Side-chain changes in a nanobody against a Streptacidiphilus cupin

The starting design was a 112-residue nanobody, modelled against a cupin from Streptacidiphilus with its CDR2 lying across the target's strands. Structures and outcomes here all came from computation, and no affinity was measured.

Target sequence: MHELPLVAATQLQQARSSSHGRASRLLLHMNMLRTSLIALTKGSVLDEHEAPHAGTLQVLEGKIRLSAESGATLELAAGELAEVPQERHDLLAISDAVVLLTTVTGVSGPEF

Starting nanobody: EVQLVESGGGLVQAGGSLRLSCVASGITIKNSHLAWYRQPPGNERDWVATISRFSTLYADSVKGRFTVSRDNAKNTLYLQMNSLEPEDTATYYCWDRNNDIWGQGTLVTVSS

The two are predicted to dock like this:
């Protein structure tokens, strides 16, 4: 069990101390399901080279921008939840921000 | 082996425009995460702008006045600065996030 406000505060402090402006912690890893808490300082980037099979992004603090290869963009603020894009994307922190990312990975479809 | 070289700084009157260049070697800027920072005299480096693979983000103090762009053929990052004000006076640096490499900086002085 994880107390998200405490983890968020710790990770944000670590992100502020990082030269890359980012700190993350894997909270849950249940087979193919992963939940990570990610802290970003203003102006920082999290680059996703591969879209997950499925995922959700919840903003716990601050504001972020999701930008996809297609040119689609979506801005999210604290308390908002969205699907992770099904295409290559990145995440930019508009302010200091904390997000909860849940993904399903390693799932093989009919073509395994 | 990675090098970043800024140029284009100089003296400009308030309200004027200036374009800075950051020529990269040892990396390919097309897919890099790069940033502009500035250091006013006697102060710490301040974040100015970030360019990710799919988006750009600007500090509030420069939004609407400054524009980041890439020229992939010349492996060069640009910072177009319009409506310059005396508070924009600083040494401007480009930064390669992945390698934690800074350029030498180029001085911009904005006179009233």
């Amino acid at each position: 069990m994880h107390e998200l406000p405490l983890v968020a505060a710790t990770q944000l402090q670590q992100a502020r101390s990082s030269s890359h402006g980012r700190a993350s912690r894997l909270l849950l890893h249940m087979n193919m399901l992963r939940t990570s808490l990610i802290a970003l300082t203003k102006g920082s980037v999290l680059d996703e080279h591969e879209a997950p099979h499925a995922g959700t992004l919840q903003v716990l603090e601050g504001k972020i921008r999701l930008s996809a290869e297609s040119g689609a963009t979506l801005e999210l603020a604290a308390g908002e939840l969205a699907e992770v894009p099904q295409e290559r994307h990145d995440l930019l922190a508009i302010s200091d921000a904390v997000v909860l990312l849940t993904t399903v990975t390693g799932v093989s479809g009919p073509e395994f | 082996e990675v090098q970043l070289v800024e140029s284009g700084g100089g003296l400009v009157q308030a309200g004027g425009s200036l374009r800075l260049s950051c020529v990269a070697s040892g990396i390919t800027i097309k897919n890099s995460h790069l940033a502009w920072y500035r250091q006013p005299p006697g102060n710490e480096r301040d974040w100015v702008a970030t360019i990710s693979r799919f988006s750009t983000l600007y500090a509030d103090s420069v939004k609407g006045r400054f524009t980041v762009s890439r020229d992939n053929a010349k492996n060069t990052l640009y910072l177009q600065m319009n409506s310059l004000e005396p508070e924009d006076t600083a040494t401007y640096y480009c930064w390669d996030r992945n390698n934690d490499i800074w350029g030498q900086g180029t001085l911009v002085t904005v006179s009233s």

Numbering runs sequentially along each chain, not by an antibody scheme. CDR2 residues T50 to L57 met target residues including G43, V45, R65, D90 and L92. Beside them, H33 in CDR1 touched target V45 and D47, framework W47 lay against target K42 and G43, and R97 in CDR3 reached target H20. Every change was made in the nanobody, and each design was built on and compared with the best so far, the incumbent.

Design 1. S52R and F54L changed CDR2. S52 had touched target V45 and hydrogen-bonded to D90, while F54 had lain against target S67, A68, E69, R88, H89 and D90, with a backbone hydrogen bond to D90. Computed binding went down sharply, and no reliable pose emerged. Arginine may have been too large, or leucine a poor substitute for the ring.

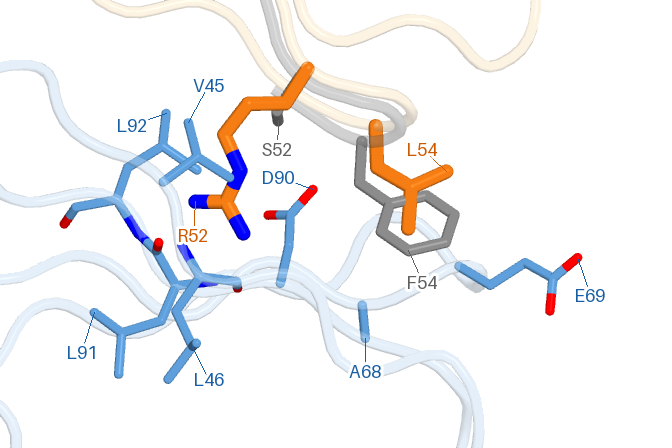
S52R and F54L overlaid on the earlier pose near target V45, E69 and D90, with old side chains gray, new ones orange and target residues blue. Throughout, dashed lines are the polar contacts of just the one model drawn; a bond that most other predictions lack is treated as absent in the text.

Design 2. F54S alone removed the ring that spanned target S67 to E69 and R88 to D90. The modelled interaction got weaker, and the nanobody could not be placed with confidence. Serine was probably too small to cover that surface.

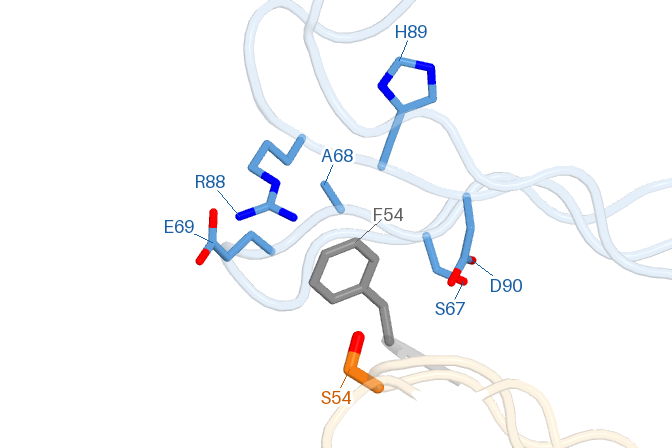
F54S overlaid on the earlier pose, with target S67 to E69 and R88 to D90.

Design 3. R53Y replaced a CDR2 arginine that sat near the like charge of target R88. The change was predicted to be neutral. Y53 rested against R88 and made a backbone hydrogen bond to target D90, while binder S52 picked up target L92. Relieving the apparent repulsion brought no net gain, so the incumbent stayed.

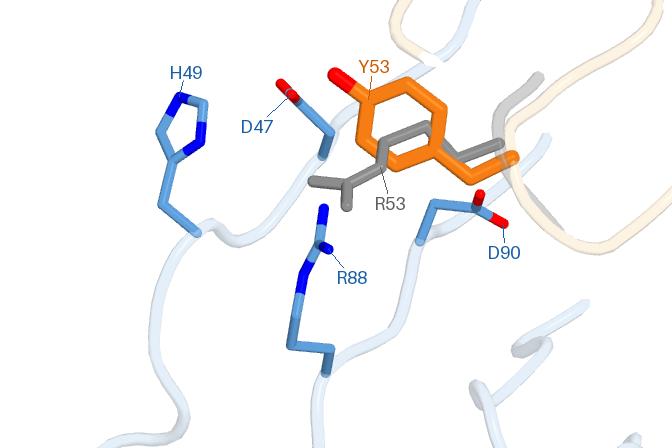
R53Y with target D47, H49, R88 and D90.

Design 4. R53A shortened the same arginine near target R88, and T56M replaced a CDR2 threonine whose backbone hydrogen-bonded to target R65. Computed binding hardly moved, and neither change was kept. M56 retained the R65 bond, the A53 backbone bonded to target D90, and binder D60 gained a salt bridge to target K42. Backbone contacts could explain the tolerance at both positions.

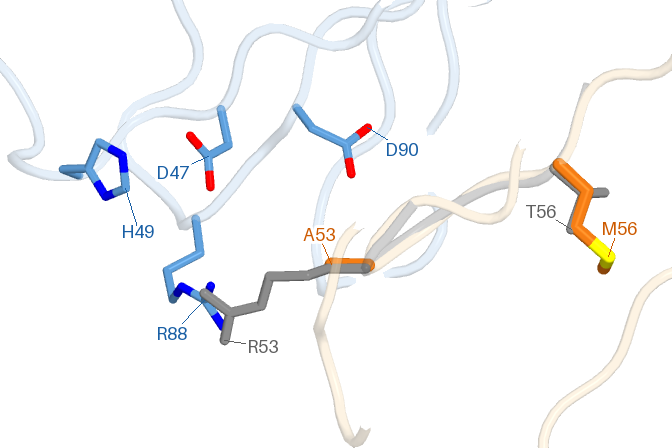
R53A and T56M, with target D47, H49, R88 and D90.

Design 5. T50N and S52V altered two CDR2 hydroxyl groups. T50 had hydrogen-bonded to the backbone of target G43, and S52 to target D90 beside V45. The pair was predicted to be strongly deleterious, leaving no dependable pose. Valine cannot form serine's side-chain hydrogen bond, and asparagine has a different reach from threonine, so either could have been responsible.

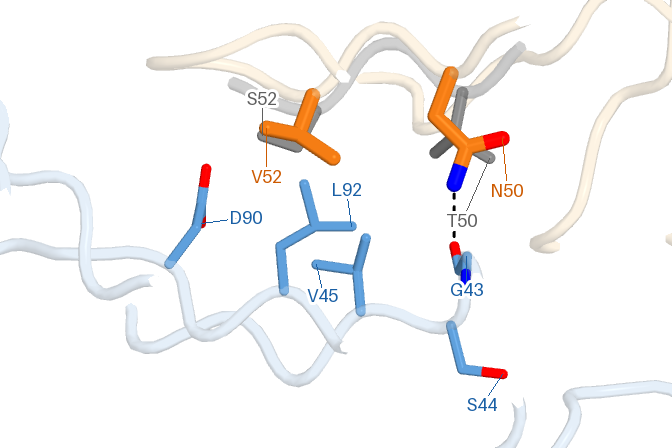
T50N and S52V with target G43, V45, D90 and L92.

Design 6. S52D put an acid in place of the serine that touched target V45 and bonded to D90. The modelled interaction got much weaker, with no trustworthy placement. A hydrogen-bond donor had likely been traded for a negative charge that repelled D90.

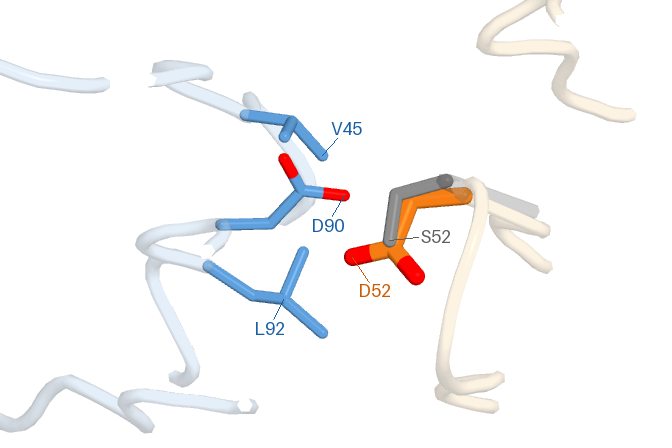
S52D with target V45, D90 and L92.

Design 7. H33S replaced the CDR1 histidine lying against target V45 and D47, and T56K replaced the threonine whose backbone bonded to target R65. Computed binding went up, and this design became the incumbent. S33 hydrogen-bonded to D47, and K56 kept the backbone bond. Binder R97 traded its contacts with target V45 for a bond to the G43 backbone and left the like charge of target R22. A small hydroxyl may have suited D47 better than the ring, though this design did not separate the two changes.

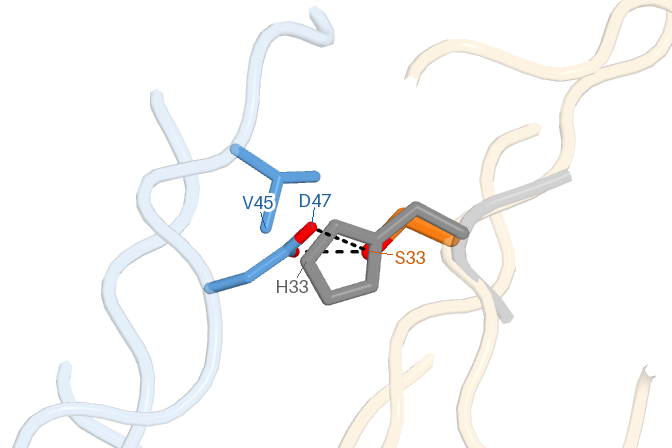
H33S with target V45 and D47.

Design 8. F54R put a positive charge in place of the ring that covered target S67 to E69 and R88 to D90. It was predicted to be deleterious. R54 stayed on S67 to E69 and bonded to the A68 backbone, but lost R88, H89 and D90. Binder R97 also drifted back toward target R22. Despite the nearby acids, no salt bridge formed at position 54, suggesting that shape mattered more there than charge.

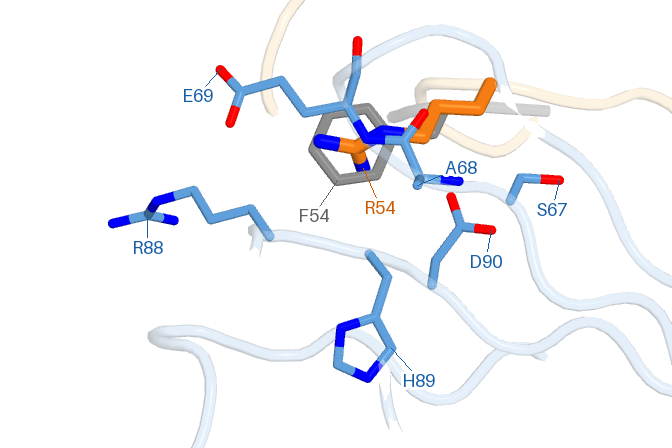
F54R with target S67 to E69 and R88 to D90.

Design 9. R53N and L57S changed the arginine near target R88 and the CDR2 leucine resting on target L92 and I94. Computed binding fell steeply, and the pose became uncertain. Since position 53 had accepted tyrosine and alanine, the loss of leucine's hydrophobic contact was the likelier cause, although it was not tested alone.

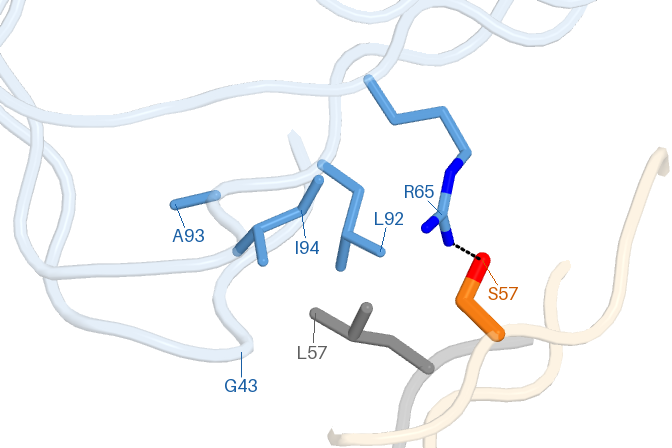
L57S with target R65, L92 and I94.

Design 10. Y58D replaced a CDR2 tyrosine that had no persistent contact with the target. The modelled interaction got stronger, and D58 was carried forward in the new incumbent. It made no lasting contact either, while binder S55 lost target L92, and binder R97 and D100 lost hydrogen bonds to target H20 and S19, respectively. The contacts did not explain the gain.

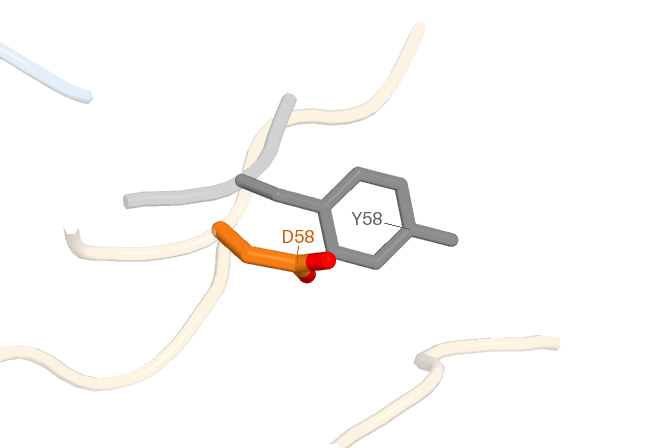
Y58D, with no target residue close enough to draw.

Design 11. F54R was tried on this incumbent, where the ring still spanned target S67 to E69 and R88 to D90. Computed binding went down. R54 reached S67 to E69 and D90 but not R88 or H89, and binder positions 53 and 54 both lost their backbone bonds to D90. The flexible chain again seemed unable to seat the loop as the ring had.

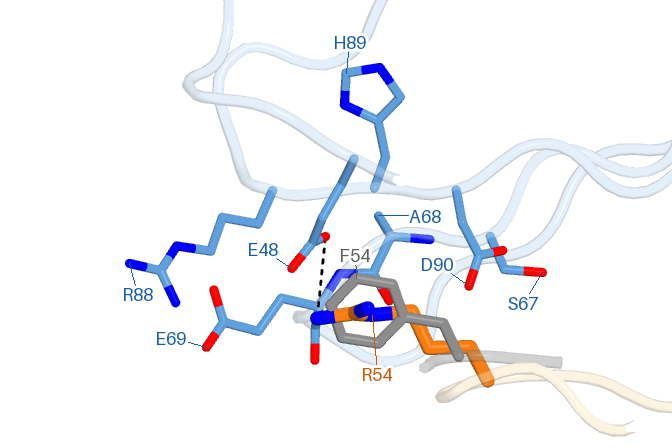
F54R with target E48, S67 to E69 and R88 to D90.

Design 12. S52K replaced the serine at target V45 and D90, and R97Y replaced the CDR3 arginine that touched target S44 and bonded to the H20 backbone. Together they were predicted to be highly deleterious, and no convincing complex formed. Lysine may have been too long for serine's place, even with a charge complementary to D90, but the loss of R97 could also have contributed.

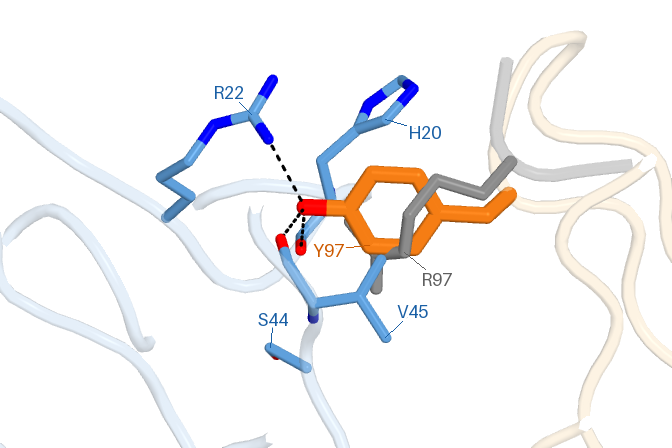
R97Y with target H20, R22, S44 and V45.

Design 13. S55Y enlarged a CDR2 serine that hydrogen-bonded to target R65, and D100S changed a CDR3 aspartate lying against target H20. The modelled interaction weakened greatly, without a settled pose. Tyrosine may have crowded the surface near R65, though its effect could not be separated from that of D100S.

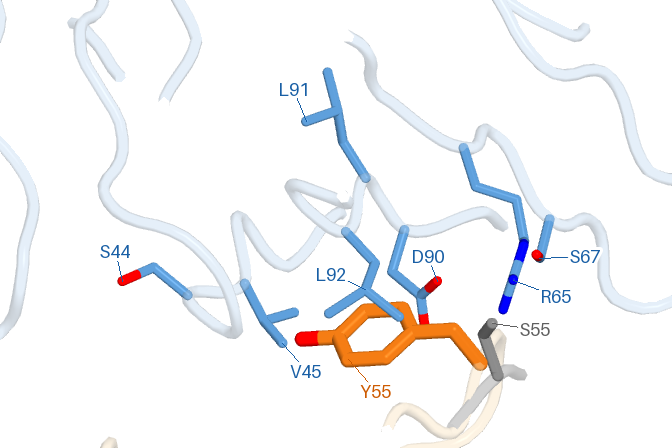
S55Y overlaid on the earlier pose, with target R65, S67, D90 and L92.

Design 14. L57P replaced the leucine that now touched target K42, L92 and I94. Computed binding dropped a long way, and no pose could be trusted. Like serine, proline lacks leucine's hydrophobic reach, and it may also have distorted the CDR2 backbone.

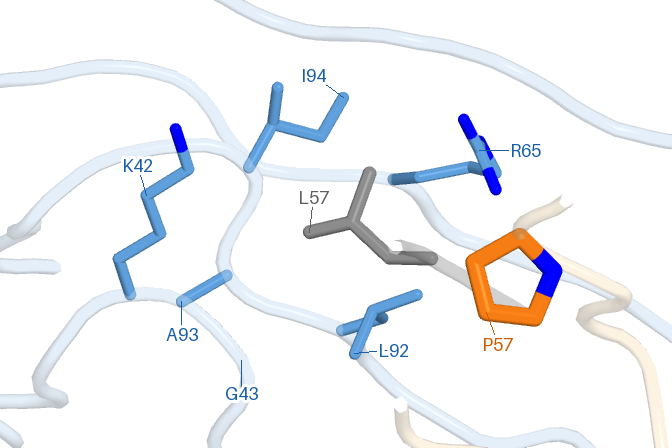
L57P overlaid on the earlier pose, with target K42, L92 and I94.

Design 15. L34F enlarged a CDR1 residue with no stable target contact. The change was predicted to be beneficial, making this design the incumbent. F34 also stayed off the target, but binder R97 regained its contact with target V45 and its backbone bond to H20. Position 34 usually faces a nanobody's core, so the ring may have helped position the loops from within.

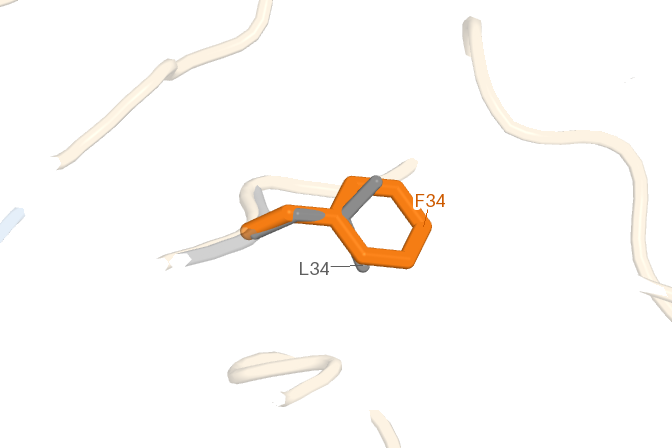
L34F, with no target residue near enough to show.

Design 16. S52T added a methyl group to the serine at target V45 and D90, and F54Y added a hydroxyl to the ring spanning target S67 to E69 and R88 to D90. The modelled interaction got weaker. T52 kept serine's contacts, but Y54 lost R88, and binder positions 53 and 54 lost their backbone bonds to D90. Binder S33 also lost target V45 and D47. The extra bulk at either site may have nudged the loops out of place.

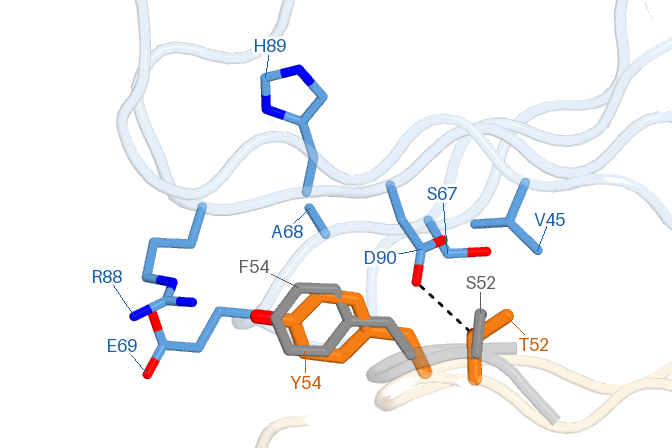
S52T and F54Y with target V45, S67 to E69 and R88 to D90.

Design 17. K56T restored the original threonine where the lysine's backbone bonded to target R65. Computed binding was about the same, and the incumbent kept K56. The backbone bond persisted, and binder R53 gained a salt bridge to target D90 and a bond to the H89 backbone. This suggested that H33S had supplied most of the gain in design 7.

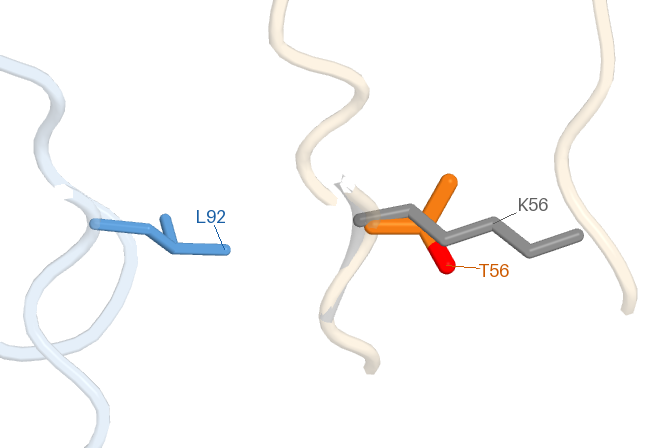
K56T with target L92.

Design 15 was the best overall, carrying H33S, L34F, T56K and Y58D. Its predicted binding was far stronger than the starting design's, and its interface was modelled with confidence.

Final nanobody: EVQLVESGGGLVQAGGSLRLSCVASGITIKNSSFAWYRQPPGNERDWVATISRFSKLDADSVKGRFTVSRDNAKNTLYLQMNSLEPEDTATYYCWDRNNDIWGQGTLVTVSS

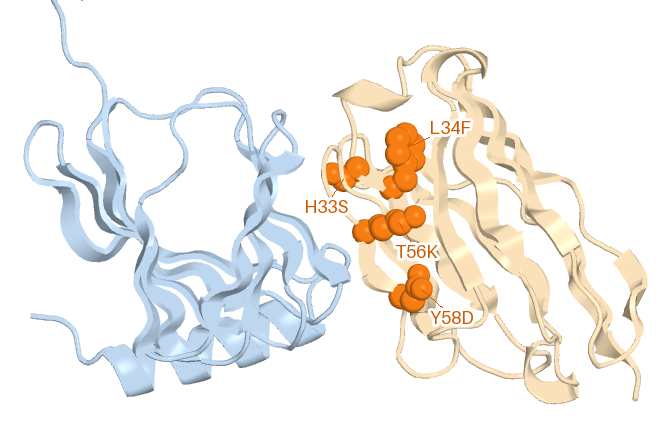
The final complex, with the target pale blue, the nanobody pale orange and side chains that differ from the start as orange spheres.

The predictions favored a closely fitted CDR2: a small hydrogen-bond donor at binder position 52 for target D90, phenylalanine at 54 across target S67 to E69 and R88 to D90, and leucine at 57 on target L92 and I94. Serine at 33 appeared to suit target D47. Binder T50, S55, R97 and D100 also made contacts worth preserving, though each was changed only alongside another residue. Positions 53 and 56 were tolerant, while F34 and D58 helped without steadily touching the target. The predictions argued against charge or bulk at 52, serine or arginine at 54, and proline, and probably serine, at 57.